# Fitting a nanobody to a Sulfurimonas phage protein

How do you grip a surface where acids, bases and hydrophobic side chains sit side by side? Covering nonpolar groups generally pays, but any charge pulled out of water along with them needs a new partner. That was the problem posed by a patch of helices and loops on our target, a phage protein from Sulfurimonas.

Here is the target, possibly one domain of the full protein: MSRVIIEKECGCFKRSDYQNNVEYATKEEALTQALEIAKDMNEVFCKKHVFQAVENGDDIVIKVDMN

And here is the starting nanobody: QVQLVESGGGLVQAGDSLRLSCAASGRSFSDYNMGWFRQALGKEREFVAVILSSIPIGYYTDSVKGRFTISRDNAKNTVYLQMNSLKPEDTAVYYCARPKGTSVSNVEDESEYGYWGQGTQVTVSS

Co-folded model of the target and the binder:
Amino acid sequence: MSRVIIEKECGCFKRSDYQNNVEYATKEEALTQALEIAKDMNEVFCKKHVFQAVENGDDIVIKVDMN
Amino acid sequence: QVQLVESGGGLVQAGDSLRLSCAASGRSFSDYNMGWFRQALGKEREFVAVILSSIPIGYYTDSVKGRFTISRDNAKNTVYLQMNSLKPEDTAVYYCARPKGTSVSNVEDESEYGYWGQGTQVTVSS
Repeated sequence: MSRVIIEKECGCFKRSDYQNNVEYATKEEALTQALEIAKDMNEVFCKKHVFQAVENGDDIVIKVDMN
Repeated sequence: QVQLVESGGGLVQAGDSLRLSCAASGRSFSDYNMGWFRQALGKEREFVAVILSSIPIGYYTDSVKGRFTISRDNAKNTVYLQMNSLKPEDTAVYYCARPKGTSVSNVEDESEYGYWGQGTQVTVSS
């Protein structure tokens, strides 16, 4: 089991249908979802932050930095 | 040529739910994001929600997040807005809108949208 963890829930993330701390059956599945979340947040929903998926043990963390 | 036709508006009590529909004509419906805007009497039209074309993920204005849900059915060329826990402040004409192009843009900016429906009135009494 692997979780996708959004490091910081900015206003733009909270306004989306995306959820934090979601578990997936495999790390590959979690990574795929994390990359998709980061892409949508960077390209469509949020101009103030940069979202970046990185592996952290069995989990994937989406780091959130100022743009 | 794209035509958008909203339906489902009405007069309801605070706390009630309504579901709006927007039927789209034309080709390539599935390639476009679809948005909902609303305009209350005497106010500027404001962004409510958008649903992405690639993945059915919604994005909402703060005042409706958690109460409204946008969805789409590409087979029916239709976008929906499920409005729960309605408040008098939600009273407005609701417009369905489609962007000018398929590329990613500022989804809240109404100038990015080239096609608009006639609107459907939602009135929420206290």

Every structure and every effect on binding that I'll describe came from computation, and none from experiment. Numbering runs sequentially along each chain, without an antibody scheme. The target residues I mention are numbered 47 or lower, and the binder's 52 or higher. A script made each candidate by editing the best design so far, which I'll call the template.

## CDR2 and the surface around the target's F45

The first candidate carried I55P, Y59F and V104D, and its predicted affinity for the target increased. In CDR2, position 59 gave up hydrogen bonds to the target's R15 and the backbone of F45, but its ring stayed against C12, R15, S16 and F45. P55 lay against E36, as isoleucine had. In CDR3, position 104 went from grazing E43 to resting on V44, while the framework's D62 gained a salt bridge to R15. I can't credit any one edit, and all three entered the template.

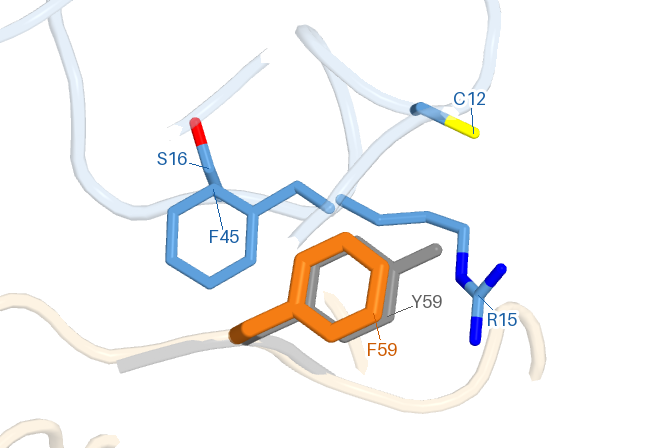
Y59F is shown with the old side chain gray, the new one orange, and target residues C12, R15, S16 and F45 blue. Throughout, dashed lines are the polar contacts of just the one model drawn; a bond that most other predictions lack is treated as absent in the text.

Next to be modeled were P55S, I57V and F59A, which appeared to impair binding severely. The candidate had no reliable placement on the target. The binder's I57 had covered D17, Y18 and F45, so shrinking it along with F59 plausibly removed too much nonpolar contact.

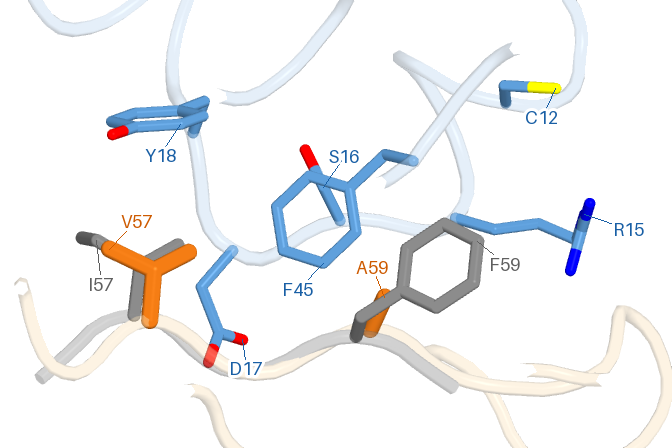
F59A and I57V appear with target residues C12, R15, S16, D17, Y18 and F45.

I'd call F59E with D104S a heavy loser for predicted binding. Again no trustworthy arrangement emerged. D104 had touched V44, but my suspicion fell on the glutamate, which put a charge where a ring had met the target's C12 and F45.

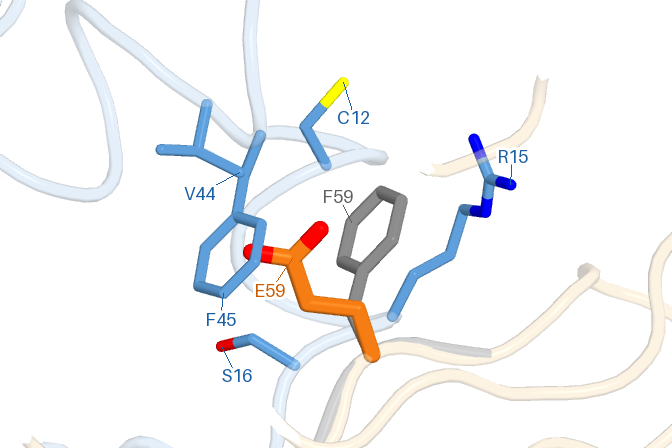
F59E is laid onto the earlier design's pose, beside target residues C12, R15, S16, V44 and F45.

The effect of F59H alone, judged against the template, was a large reduction in computed binding. Histidine kept C12, R15 and F45 as neighbors and hydrogen-bonded to R15, but lost S16, while the binder's L52 picked up V44. Such modest changes hardly explained the drop. My inference was that this spot preferred a larger, less polar ring.

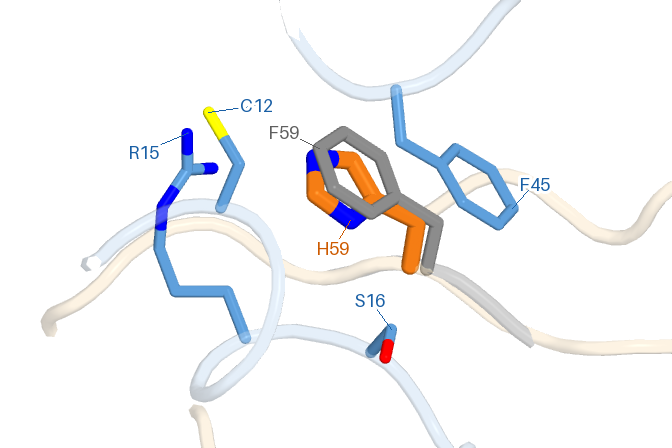
F59H is drawn among target residues C12, R15, S16 and F45.

## Along the target's acidic helix

The P55R candidate's predicted affinity increased. Proline had simply leaned on the target's E36. Arginine kept that contact and added a hydrogen bond to Y18 and a salt bridge to D40. A long, positive side chain apparently suited this acidic stretch, even though the binder's D62 lost its bridge to R15. R55 went into the template.

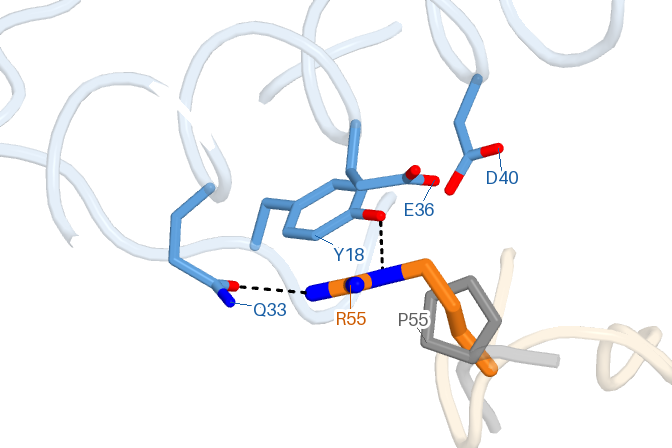
P55R appears with target residues Y18, Q33, E36 and D40.

Then came the reversion D104V, which appeared to leave modeled binding about the same. Valine gave up the contact with the target's V44 and only brushed E43. Aspartate therefore seemed to contribute little at this stage, though it stayed in the template.

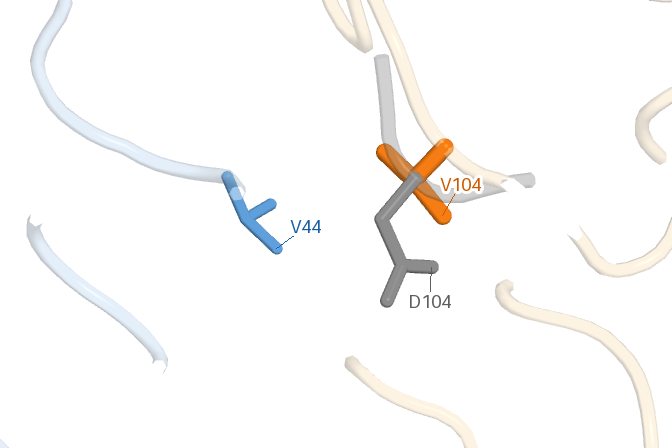
D104V is shown beside the target's V44.

## The target's D17 loop and its surroundings

I'd call the combination of L52I, I57H and E108Y a major loss for predicted binding. In the template, L52 had touched D40 and F45, I57 had covered D17, Y18 and F45, and E108 had paired with R15. The candidate could not be placed with confidence, so I couldn't separate disturbed packing from the missing charge.

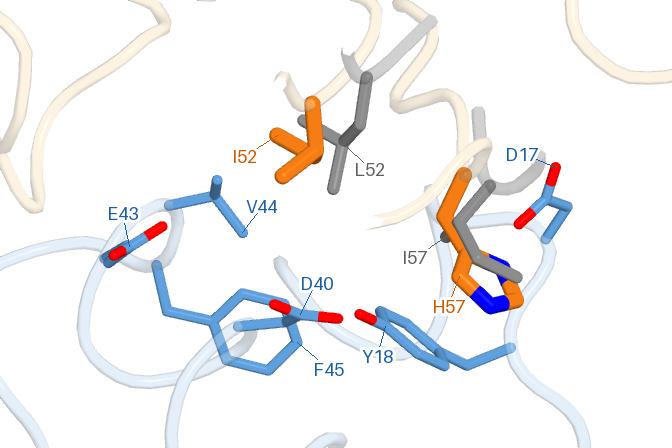
I57H and L52I appear with target residues D17, Y18, D40, E43, V44 and F45.

Against the template, the effect of G58A was a steep reduction in computed binding. The backbone at 58 kept its hydrogen bonds to the target's D17, but the neighbors suffered. I57 and Y60 both stopped resting against D17, and Y60 lost its hydrogen bond to it. A new bond from the binder's K65 to the backbone of K14 did not compensate. Glycine's small size or backbone freedom probably let this segment fit closely.

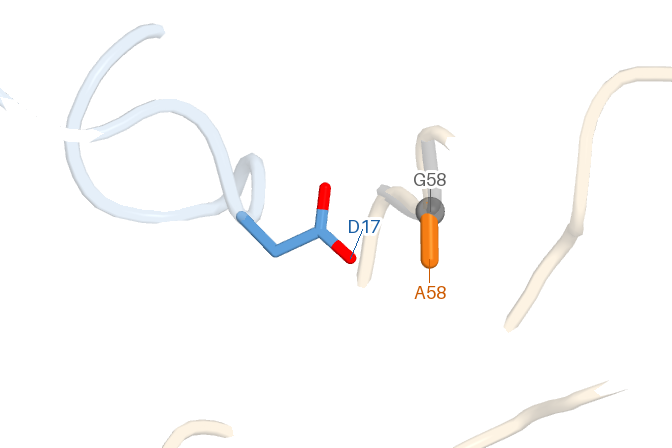
G58A is shown beside the target's D17.

With R55T, N106M and V107I, predicted affinity was roughly maintained. Threonine still touched the target's E36, lost the bond to Y18, and replaced the D40 salt bridge with a hydrogen bond. In CDR3, M106 lost asparagine's faint touch on K47, while I107 reached F45 as well as V44. K65 again bonded to the K14 backbone. Gains may have offset losses, and the template stood.

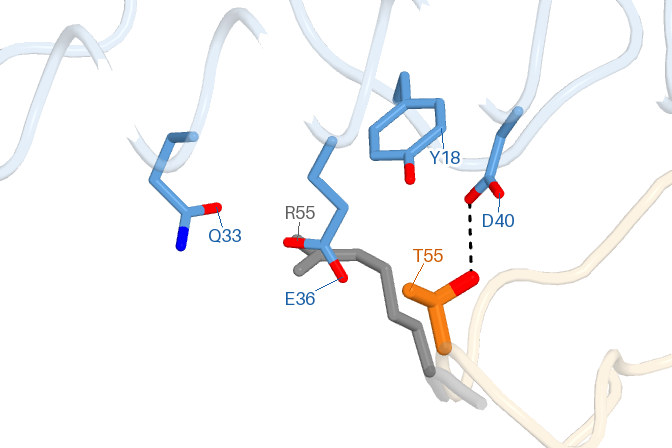
R55T appears with target residues Y18, Q33, E36 and D40.

The next model combined L52W, I57H and V107W, which appeared to weaken binding greatly. No dependable pose was found. Tryptophans may have crowded the places where leucine had met D40 and F45 and valine had met V44. I57H had now featured in two such collapses, though never alone.

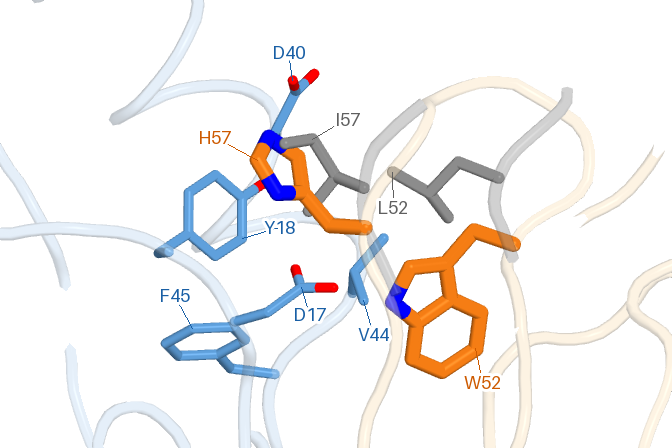
I57H and L52W are drawn with target residues D17, Y18, D40, V44 and F45.

I'd count L52T, G58D and F59V as a big loser for expected binding. With the pose unresolved, I could only reason from the template. Two side chains that had touched the target's F45 became smaller, and an acid replaced the glycine beside D17, itself an acid.

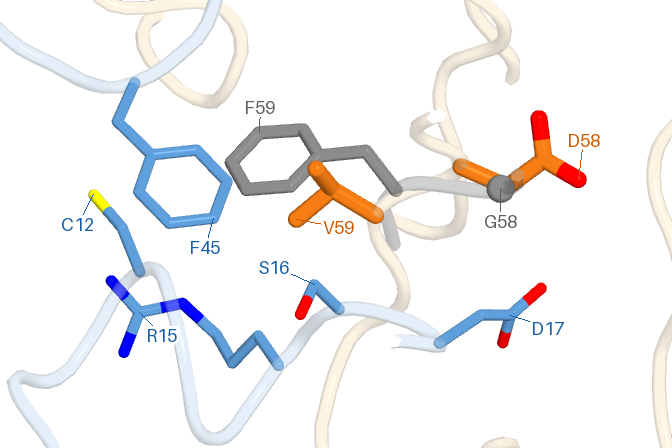
F59V and G58D appear with target residues C12, R15, S16, D17 and F45.

## CDR3 and the end of the helix

The effect of S105G with N106W, judged against the template, was an improvement in predicted binding. Asparagine had scarcely reached the target's K47, whereas tryptophan spread across N42, E43, V44, F45, C46 and K47, where the helix gives way to a loop. Position 105, previously without a steady partner, now skimmed E43 and V44.

Other binder residues responded too. V107 formed a backbone-to-backbone hydrogen bond with V44, D104 a salt bridge with K39, and K65 a hydrogen bond with the K14 backbone. The broad indole looked like the main contributor, perhaps with glycine helping the loop settle, but neither edit was tested alone. Both joined the template.

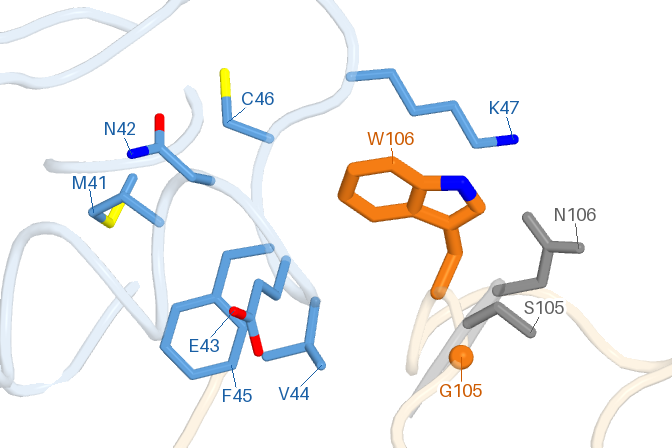
N106W and S105G are shown along target residues M41 through K47.

The candidate bearing F59L, W106I and D109N decreased in predicted affinity. Leucine held on to R15, S16 and F45 but lost C12, and isoleucine covered only V44 and K47. Neutralizing the binder's D109 removed its salt bridge to K47, and the links from K65 to K14 and from D104 to K39 also vanished. Aliphatic side chains seemed only partial substitutes for the rings, although the lost charge clouded that reading.

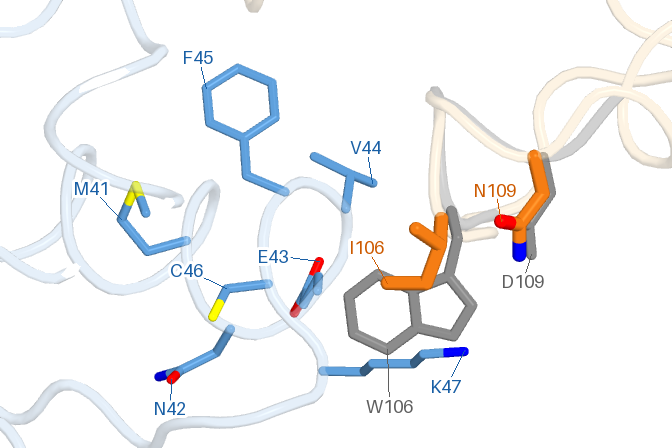
W106I and D109N are shown along target residues M41 through K47.

Modeled together, G58Y, F59G and W106M appeared to impair binding drastically. There was no convincing pose to inspect. The likely trouble was bulk at 58, where even alanine had been costly, combined with the removal of both rings that had contacted the target's F45.

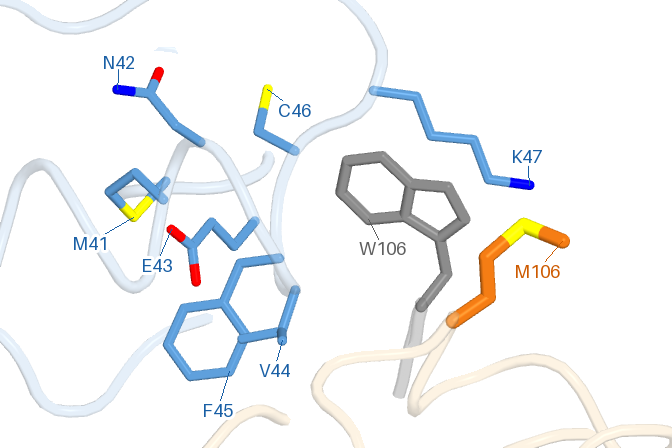
W106M is laid onto the earlier design's pose, with target residues M41 through K47.

## The charged residues around the site

I'd call R55F, G105A and W106L a loser by a wide margin for predicted binding. Phenylalanine lay against the target's Y18, E36 and I37, but could not reproduce arginine's hydrogen bond to Y18 or its salt bridges, which by then involved both E36 and D40. A105 just grazed E43, and L106 had no lasting contact. The binder's L52 and I57 also came off F45. New contacts, including a hydrogen bond from S54 to D40, apparently could not make up for disruption in both loops.

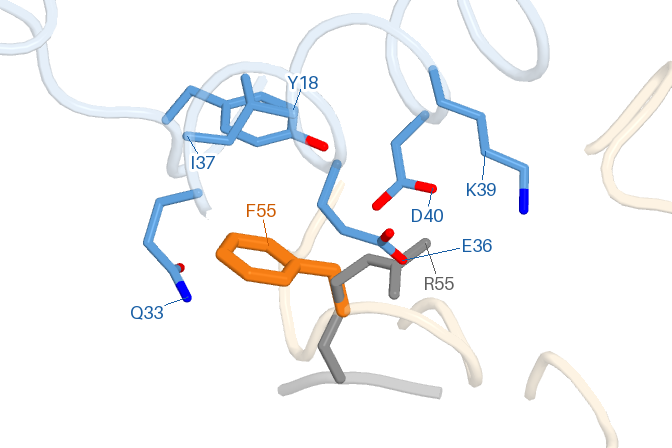
R55F appears with target residues Y18, Q33, E36, I37, K39 and D40.

Relative to the template, the effect of L52I, D104S and E108A was a reduction in computed binding. I52 kept F45 but lost D40, while removing the two acids broke their salt bridges to the target's K39 and R15. W106 also withdrew from N42 and E43, and D109 parted from K47. The charge pairs may have helped hold CDR3 in place, though the edit at 52 could have shared the blame.

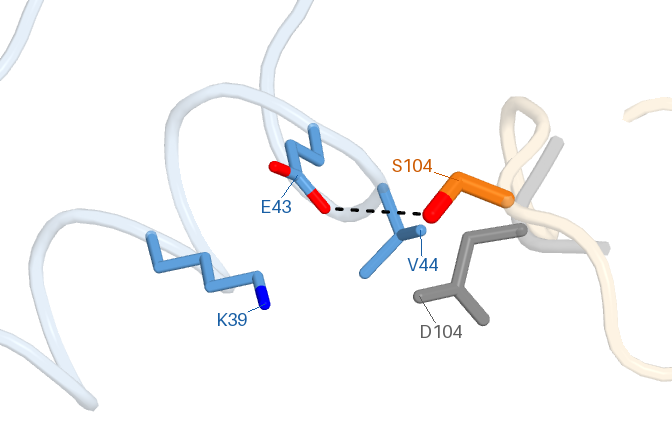
D104S is drawn with target residues K39, E43 and V44.

With G58R and D104F, predicted affinity fell sharply. Arginine preserved the backbone hydrogen bonds to the target's D17 and even added a salt bridge to it, and F59 gained contact with V44. Yet I57 left D17, L52 left F45, and R55 lost its bond to Y18. F104 forfeited the K39 bridge and hardly reached E43 or V44. I suspected that the new charge pair came at the expense of the surrounding fit, although either edit could have done the damage.

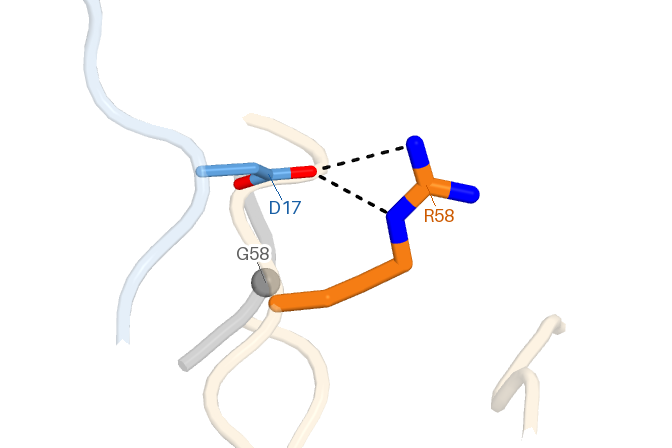
G58R is shown beside the target's D17.

## The interface as a whole

The best design was the template that emerged from S105G and N106W. Relative to the start it carried I55R, Y59F, V104D, S105G and N106W. Its predicted binding was far better, and its interface was modeled with confidence.

Here is its sequence: QVQLVESGGGLVQAGDSLRLSCAASGRSFSDYNMGWFRQALGKEREFVAVILSSRPIGFYTDSVKGRFTISRDNAKNTVYLQMNSLKPEDTAVYYCARPKGTSDGWVEDESEYGYWGQGTQVTVSS

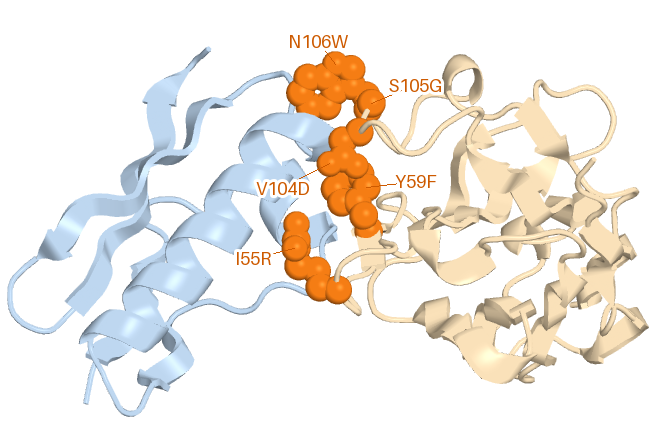
The final complex is shown with the target pale blue, the binder pale orange, and side chains that differ from the start as orange spheres.

So what did this target want? The predictions favored hydrophobic cover around its F45, supplied by the binder's L52, I57, F59, W106 and V107. Single edits gave the clearest evidence, favoring phenylalanine over histidine at 59, glycine over alanine at 58, and arginine over proline at 55, facing the target's E36 and D40. Threonine at 55 was tolerated alongside other edits. In CDR3, the predictions favored tryptophan at 106, paired with glycine at 105, to cover the end of the helix.

Around that center, the favored design kept backbone hydrogen bonds from G58 to D17, Y60 to R15 and V107 to V44. It also offered acids at 104, 108 and 109 to the target's K39, R15 and K47, although their individual worth remained uncertain. The things to avoid, on these predictions, were a side chain at 58, a small or strongly polar residue at 59, and combinations that shrank W106, stripped those acids or reshaped the packing at 52 and 57.